# Shaping a Minibinder Against a Flavodoxin-like Domain

The target was a flavodoxin-like domain-containing protein from Alphaproteobacteria, and its partner was a 64-residue minibinder.

Target sequence: MTSHLEQKNQHHSRTTMDAERPLRVLIIYYSRTGTTKKLAKVLAEMLNADLAEIRCDRYRPGIFRYLRAGYDSVRIKLPPIRFPPMAPHDYDLVLIGGPVWTSYPALPLRSFLAHPPGLPPRIGLFLTYGGHSDPVVAFEAMAASLSQPVAERLAVKAQHVADGSYVTAARAFAEVLSKVYRDGFKV

Starting binder sequence: VNPPNPQGVTPAEALRLLRRILRLWLAARRIKREGGDPALREAIKAEIRRIFARFFDIDNVPDA

Structure prediction before any mutation:
Amino acid sequence: MTSHLEQKNQHHSRTTMDAERPLRVLIIYYSRTGTTKKLAKVLAEMLNADLAEIRCDRYRPGIFRYLRAGYDSVRIKLPPIRFPPMAPHDYDLVLIGGPVWTSYPALPLRSFLAHPPGLPPRIGLFLTYGGHSDPVVAFEAMAASLSQPVAERLAVKAQHVADGSYVTAARAFAEVLSKVYRDGFKV
Amino acid sequence: VNPPNPQGVTPAEALRLLRRILRLWLAARRIKREGGDPALREAIKAEIRRIFARFFDIDNVPDA
């Protein structure tokens, strides 16, 4: 058991150097067809983040699975999910995101949020959505599943991911999250 | 507690719309299989996308 606080000798120097280290960021996301995955990857590049994908075999591509996703979304029937081993509490910042289905977060993302692993105090949220949804309700549902306050939110139309116009908003989101950390925000 | 659907679509209405989408998708698939008019097939696919984008806002509709 070593933390950077256990000894004053070399660990003291190491603790001092760790105080100026880059932000450790984890991005947890669900993506059915790749739109949210593209956004998550760009955010990971901007924040030098680790990625953890929530997977849901129930809603893999295909017409019947697409119709099942629609039906389950109206019924709010939460699917089984898989995700890699992760320790989100070990990060300074965790981002959580997915697509919007029927004005709510996609069901696999809701399954994750129903029993989230331990999360750090600083959370950011991101959603991809179509032209007819208002993502505000979806963000409220995600925030209601969290005990931490949400530091920042990003909503991007799927159309803007496809044409690349989302990058300006994604950069601003990443910069705000990084700046708040540097300004000495404490839990 | 599950919040209400903001579009006001009941489960019964949503099921009817999903059935409509399936029927359209099968029609588009039949046109492709039988060598029918590709413009008609694309019009059907566009209608499917329009219904879904208007009511469900789920990821891209699978190609028929």

The target's site combined a largely hydrophobic helical surface, including Ile63, Phe64, Tyr66, Leu67, Tyr71 and Val74, with loops around Thr33, Trp101 and Gly130. The binder laid its first helix along that surface, while its second helix and C-terminal tail reached toward the loops.

All structures and changes in binding were computed, not measured. Each trial altered the best binder so far, called the template.

## Trial 1

On first inspection, p.Leu18Phe with p.Phe52Val seemed neutral for predicted binding. In the first helix, Phe18 kept leucine's contacts with target Leu67 and Tyr71 and added Gly70. In the second, the smaller Val52 still rested against target Tyr66. Both positions appeared to tolerate another hydrophobic side chain, and the template was retained.

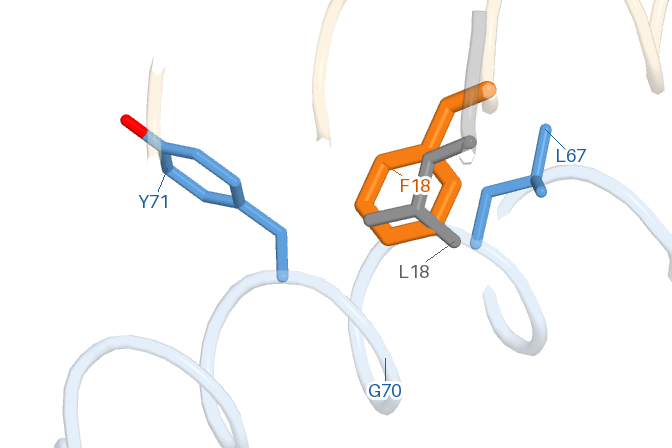
The p.Leu18Phe substitution beside target Leu67, Gly70 and Tyr71, with the old side chain gray, the new one orange and target residues blue. Throughout, dashed lines are the polar contacts of just the one model drawn; some don't hold up in repeat predictions, and the text doesn't count them.

## Trial 2

Incorporating the loop substitutions p.Gln7Leu and p.Asn60Asp was predicted to leave affinity about the same. Gln7 had only grazed the target, whereas Leu7 settled against target Thr102. Position 60 remained peripheral. Binder Asp57 lost its hydrogen bond to the target's Gly130 backbone, so gains and losses may have cancelled. Neither substitution was kept.

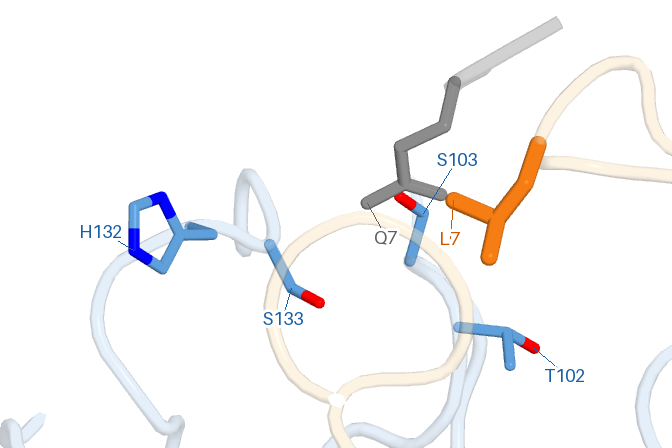
The p.Gln7Leu substitution near target Thr102, Ser103, His132 and Ser133.

## Trial 3

Next came p.Leu15Met with p.Leu22Met, giving a looser predicted binder than the template. In the first helix, Leu15 had lain against target Tyr71, and Leu22 against target Phe64 and Leu67. The variant could not be placed reliably, so its contacts were unknown. Flexible methionine may have fitted this surface less well than branched leucine. The template stood.

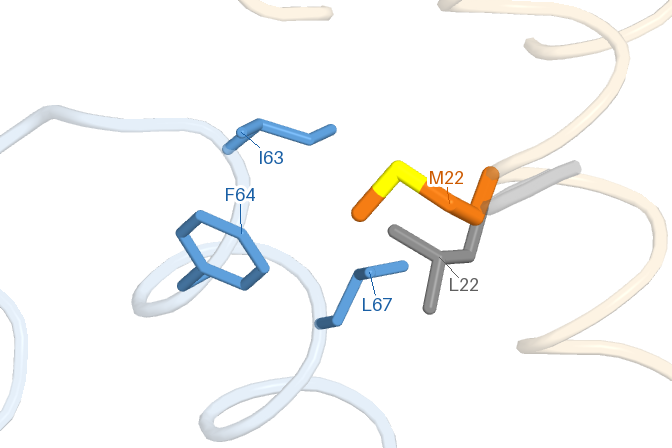
The p.Leu22Met substitution with target Ile63, Phe64 and Leu67.

## Trial 4

Against the target, the variant carrying p.Pro4Asn, p.Leu18Phe, p.Ile58Glu and p.Val61Tyr was predicted to perform worse than the template. Again, no dependable binding arrangement emerged. In the tail, Ile58 had nestled against target Tyr66 and Trp101, and Val61 against the same tyrosine. Placing charged glutamate among aromatic rings was a plausible cost, though the substitutions could not be judged separately. All were discarded.

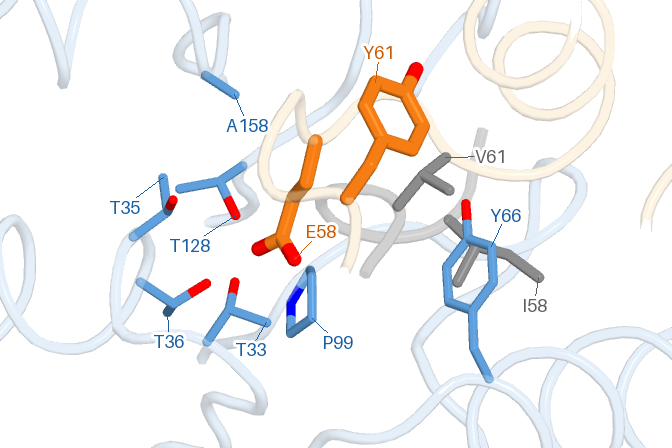
The p.Ile58Glu and p.Val61Tyr substitutions, laid onto the earlier design's pose, near target Thr33, Tyr66 and Pro99.

## Trial 5

The predicted effect of p.Phe52Gly and p.Asn60Ala on affinity was strongly beneficial. Glycine largely surrendered the packing of Phe52 against target Tyr66, while Ala60, like asparagine, only skirted the target. The gains lay elsewhere: binder Phe56 now met target Gly70 and Val74, and binder Gln7 met target Thr102. Removing bulk may have let the binder settle differently, but neither substitution could be credited alone. This variant became the template.

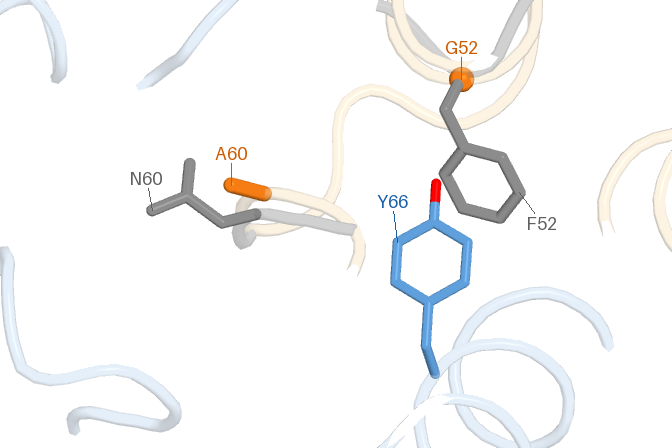
The p.Asn60Ala and p.Phe52Gly substitutions with target Tyr66.

## Trial 6

After p.Trp25Tyr and p.Ala64Ile, predicted binding was worse than that of the template. In the first helix, Tyr25 touched target Ile63 just as tryptophan had, and the binder's last residue made no lasting contact in either form. The contacts did not explain the decline, and the pair was dropped.

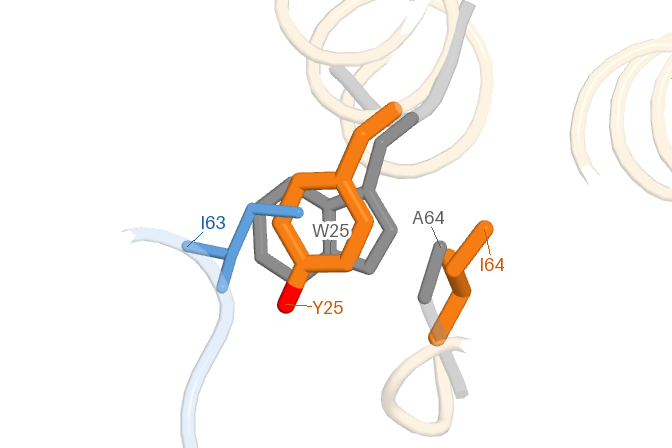
The p.Trp25Tyr and p.Ala64Ile substitutions with target Ile63.

## Trial 7

Together, p.Leu22Glu and p.Asp57Lys appeared to hurt predicted binding severely. Glu22 retained target Leu67 but lost Phe64. In the tail, Lys57 lay against target Gly131, whereas aspartate had met Gly130, and the whole binder shifted. Introducing charge at a hydrophobic patch and reversing it beside the glycine loop could each have contributed. The template was unchanged.

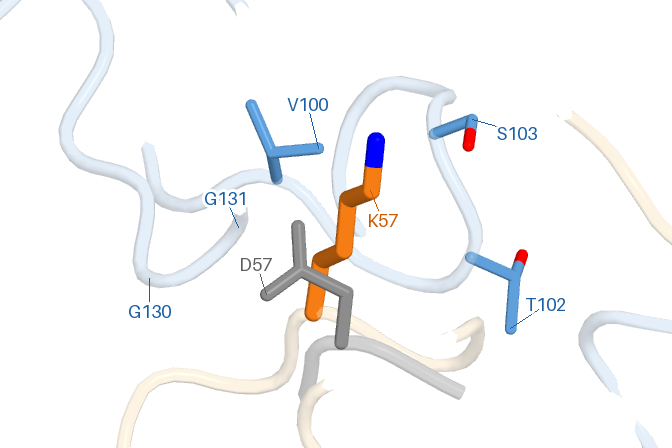
The p.Asp57Lys substitution near target Thr102, Gly130 and Gly131.

## Trial 8

Introducing p.Val1His and p.Ile21Val was expected to reduce affinity sharply. The previously detached N-terminal position now brushed target Ile76. In the first helix, Ile21 had spanned target Tyr66 and Leu67, but the shorter valine reached only Leu67. Binder Gln7 also left target Thr102. Thinner packing may have contributed, although these changes seemed modest for so large a decline. Both substitutions were rejected.

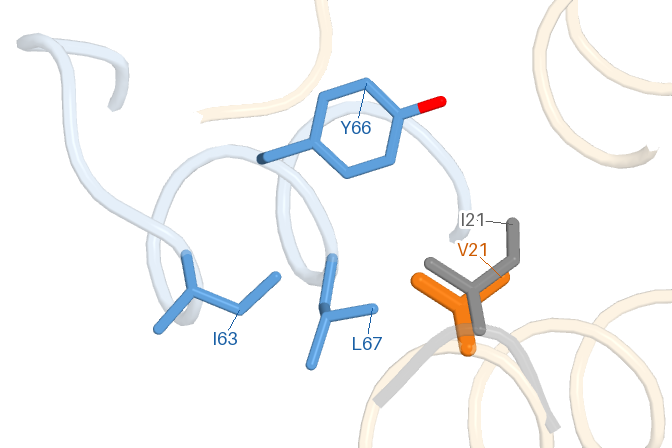
The p.Ile21Val substitution beside target Ile63, Tyr66 and Leu67.

## Trial 9

Combining p.Asn2Thr, p.Val9Lys, p.Phe56Met and p.Asp57Glu produced a much looser predicted binder. Phe56, ending the second helix, had contacted target Gly70, Val74 and Thr102, with a backbone hydrogen bond to the last. Methionine lost that bond and turned toward target Tyr66 and Trp101. The longer Glu57 merely grazed target Gly130, Thr2 loosened its hold on target Ile76, and position 9 remained marginal. Disruption at binder positions 56 and 57 seemed the likeliest cause, and the template stayed.

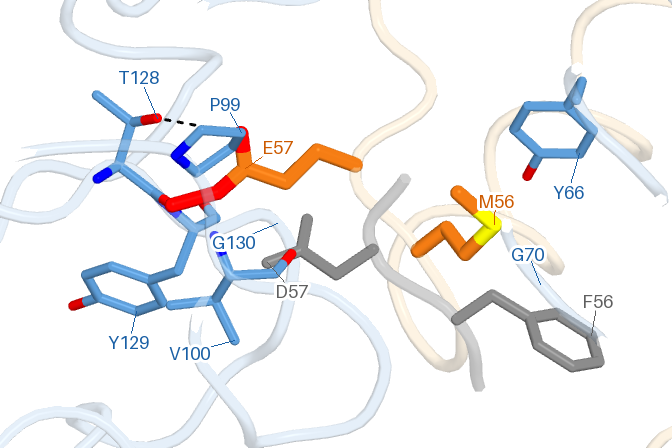
The p.Asp57Glu and p.Phe56Met substitutions near target Tyr66, Gly70 and Gly130, with the old binder laid onto the new pose.

## Trial 10

The variant carrying p.Pro4Asn, p.Asn5Ser, p.Gln7Tyr and p.Gly52His was modelled to perform better than the template. His52 restored packing against target Tyr66 and added a hydrogen bond, which its polar ring could supply and phenylalanine could not. Binder Asp59 gained contacts with target Arg32 and Trp101.

In the N-terminal loop, Asn4 exchanged a backbone hydrogen bond to target Tyr104 for packing on Val74. Ser5 remained marginal, and Tyr7 gave up glutamine's contacts with target Thr102 and Ser103. Histidine offered an attractive but unisolated explanation. All four substitutions entered the template.

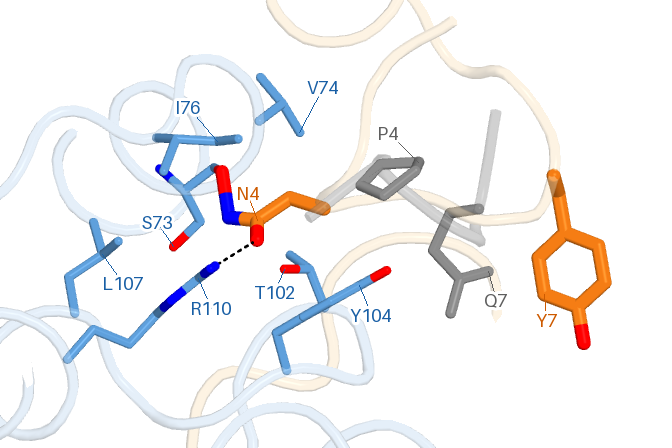
The p.Pro4Asn and p.Gln7Tyr substitutions near target Val74, Thr102 and Tyr104, with the old binder laid onto the new pose.

## Trial 11

The expected effect of p.Asn4Leu and p.Phe56Gln on affinity was strongly detrimental. Leu4 lost contact with target Val74. Gln56 lost both the packing on target Gly70 and the backbone hydrogen bond to Thr102, and only skimmed the nearby loops. Glycine leaves a helix surface open to a flat ring, which polar glutamine probably replaced poorly. Neither substitution was adopted.

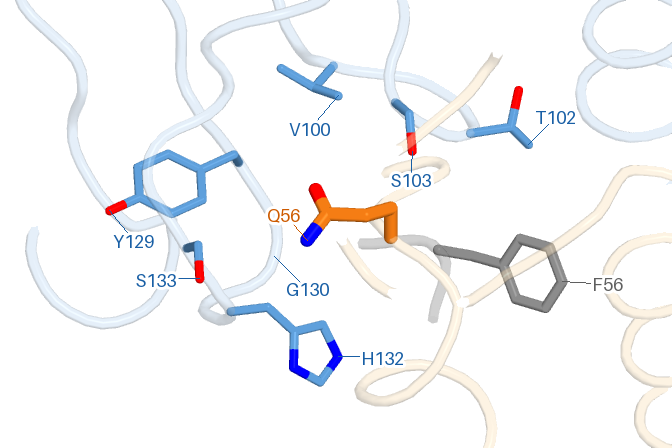
The p.Phe56Gln substitution near target Thr102, Gly130 and His132, with the old binder laid onto the new pose.

## Trial 12

With p.Asn4Asp and p.Ile58Phe, computed binding fell below that of the template. Asp4 no longer touched target Val74. Phe58 kept isoleucine's partners, target Tyr66, Ala69, Gly70 and Trp101, but binder Ile21 lost target Leu67. The larger ring may have nudged the binder away, although the contacts did not settle the cause. The template was retained.

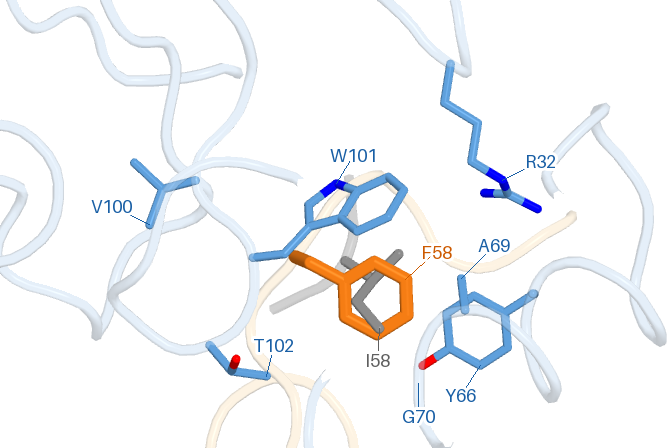
The p.Ile58Phe substitution among target Tyr66, Ala69, Gly70 and Trp101.

## Trial 13

The pair p.Pro6Ile and p.Ala53Asp seemed to help predicted binding. In the N-terminal loop, Ile6 rested on target Thr102, whereas proline had met Ser103. In the second helix, Ala53 had scarcely reached target His132, but aspartate packed against it and formed a hydrogen bond, a natural pairing of carboxylate and imidazole. Binder Asp57 also gained hydrogen bonds to target Ser133 while losing one to Gly131. Either substitution might have helped, and both joined the template.

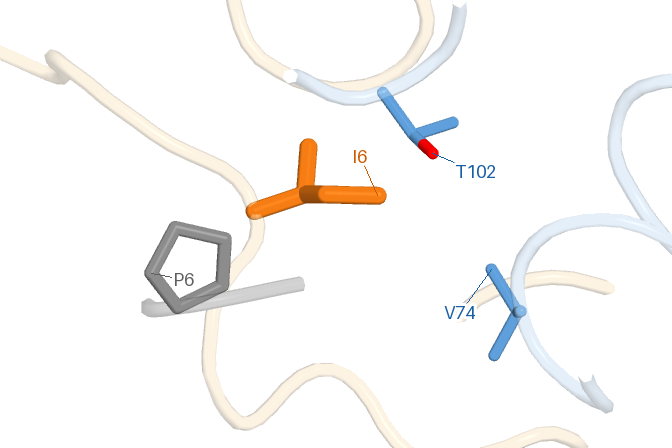
The p.Pro6Ile substitution near target Val74 and Thr102, with the old binder laid onto the new pose.

## Trial 14

Incorporating p.Ile6Tyr and p.Leu22Asn was predicted to reduce affinity. Tyr6 moved from target Thr102 to Ser103. Asn22, like glutamate earlier, kept target Leu67 but lost Phe64, suggesting that a polar side chain covered this hydrophobic patch poorly. Binder Phe56 also lost target Gly70. The pair was not carried forward.

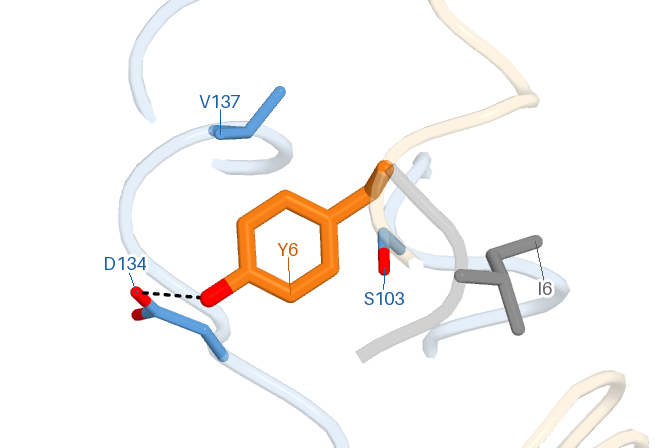
The p.Ile6Tyr substitution near target Ser103, Asp134 and Val137, with the old binder laid onto the new pose.

## Trial 15

When p.Leu15Arg and p.Ile58Ser were evaluated, the result was a far looser predicted binder. Arg15 preserved packing on target Tyr71 and added a hydrogen bond. Ser58, however, abandoned target Tyr66, Ala69 and Trp101. The binder shifted, and its Asp59 lost a salt bridge to target Arg32. Small, polar serine probably failed to anchor the tail, and the template stood.

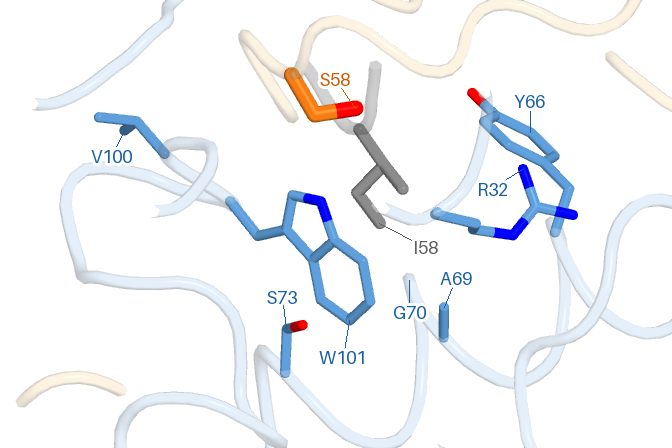
The p.Ile58Ser substitution near target Arg32, Tyr66, Ala69 and Trp101.

## Trial 16

Against the target, the variant with p.Val9Ser and p.Leu18Val was predicted to perform far worse than the template. Loop position 9 still only brushed target Val74. Leu18 had bridged target Leu67, Gly70 and Tyr71, whereas valine reached only Leu67, and binder Leu15 also lost target Tyr71. Since phenylalanine had been tolerated in Trial 1, position 18 appeared to need sufficient reach. The variant was set aside.

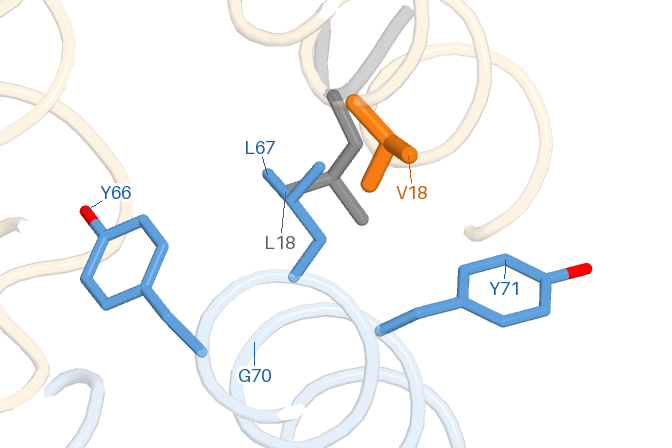
The p.Leu18Val substitution beside target Leu67, Gly70 and Tyr71.

## Trial 17

The computed effect of p.Phe56Leu and p.Asp59Gly on affinity was strongly detrimental. Leu56 kept the backbone hydrogen bond to target Thr102 but lost Gly70. In the tail, Gly59 forfeited aspartate's salt bridge to target Arg32, hydrogen bond to Trp101 and packing on Thr33. Both losses plausibly mattered, and neither substitution was kept.

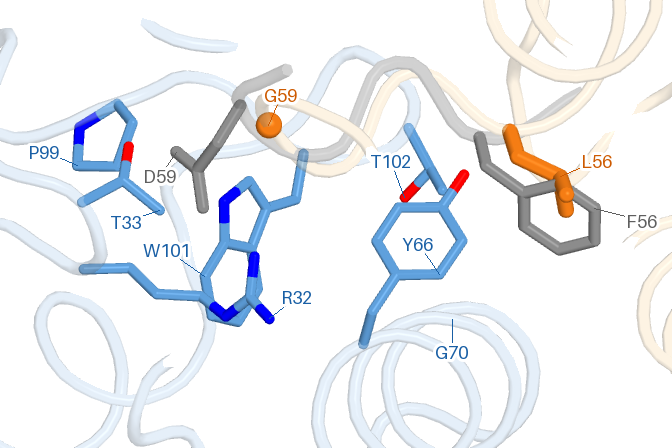
The p.Asp59Gly and p.Phe56Leu substitutions near target Arg32, Gly70, Trp101 and Thr102.

## What the target wanted

The best design was the Trial 13 template, which had a confidently modelled interface and was predicted to bind far better than the start. Relative to that start, it carried p.Pro4Asn, p.Asn5Ser, p.Pro6Ile, p.Gln7Tyr, p.Phe52His, p.Ala53Asp and p.Asn60Ala.

Final binder sequence: VNPNSIYGVTPAEALRLLRRILRLWLAARRIKREGGDPALREAIKAEIRRIHDRFFDIDAVPDA

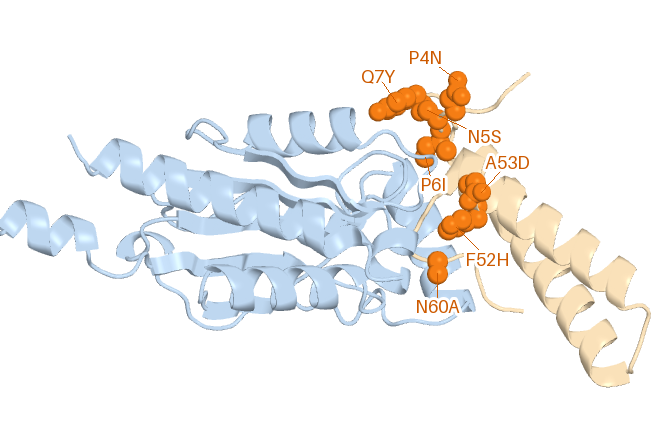
The whole final complex, with the target pale blue, the binder pale orange and side chains differing from the start shown as orange spheres.

Because substitutions were always made in groups, preferences at single positions remained inferences. The predictions favored a hydrophobic first helix, with binder Leu15, Leu18, Ile21, Leu22 and Trp25 covering the target surface from Ile63 to Tyr71. They also favored an aromatic binder Phe56 over target Gly70 and a branched, hydrophobic binder Ile58 against target Tyr66 and Trp101.

Around this core, the predictions favored well-placed polar groups on the binder: His52 for target Tyr66, Asp53 for target His132, Asp57 for target Gly130 and Ser133, and Asp59 for target Arg32 and Trp101. They argued against shortening binder positions 18 and 21, putting polar residues at 22 or 58, replacing Phe56, lengthening Asp57 or reversing its charge, and removing the carboxylate at 59.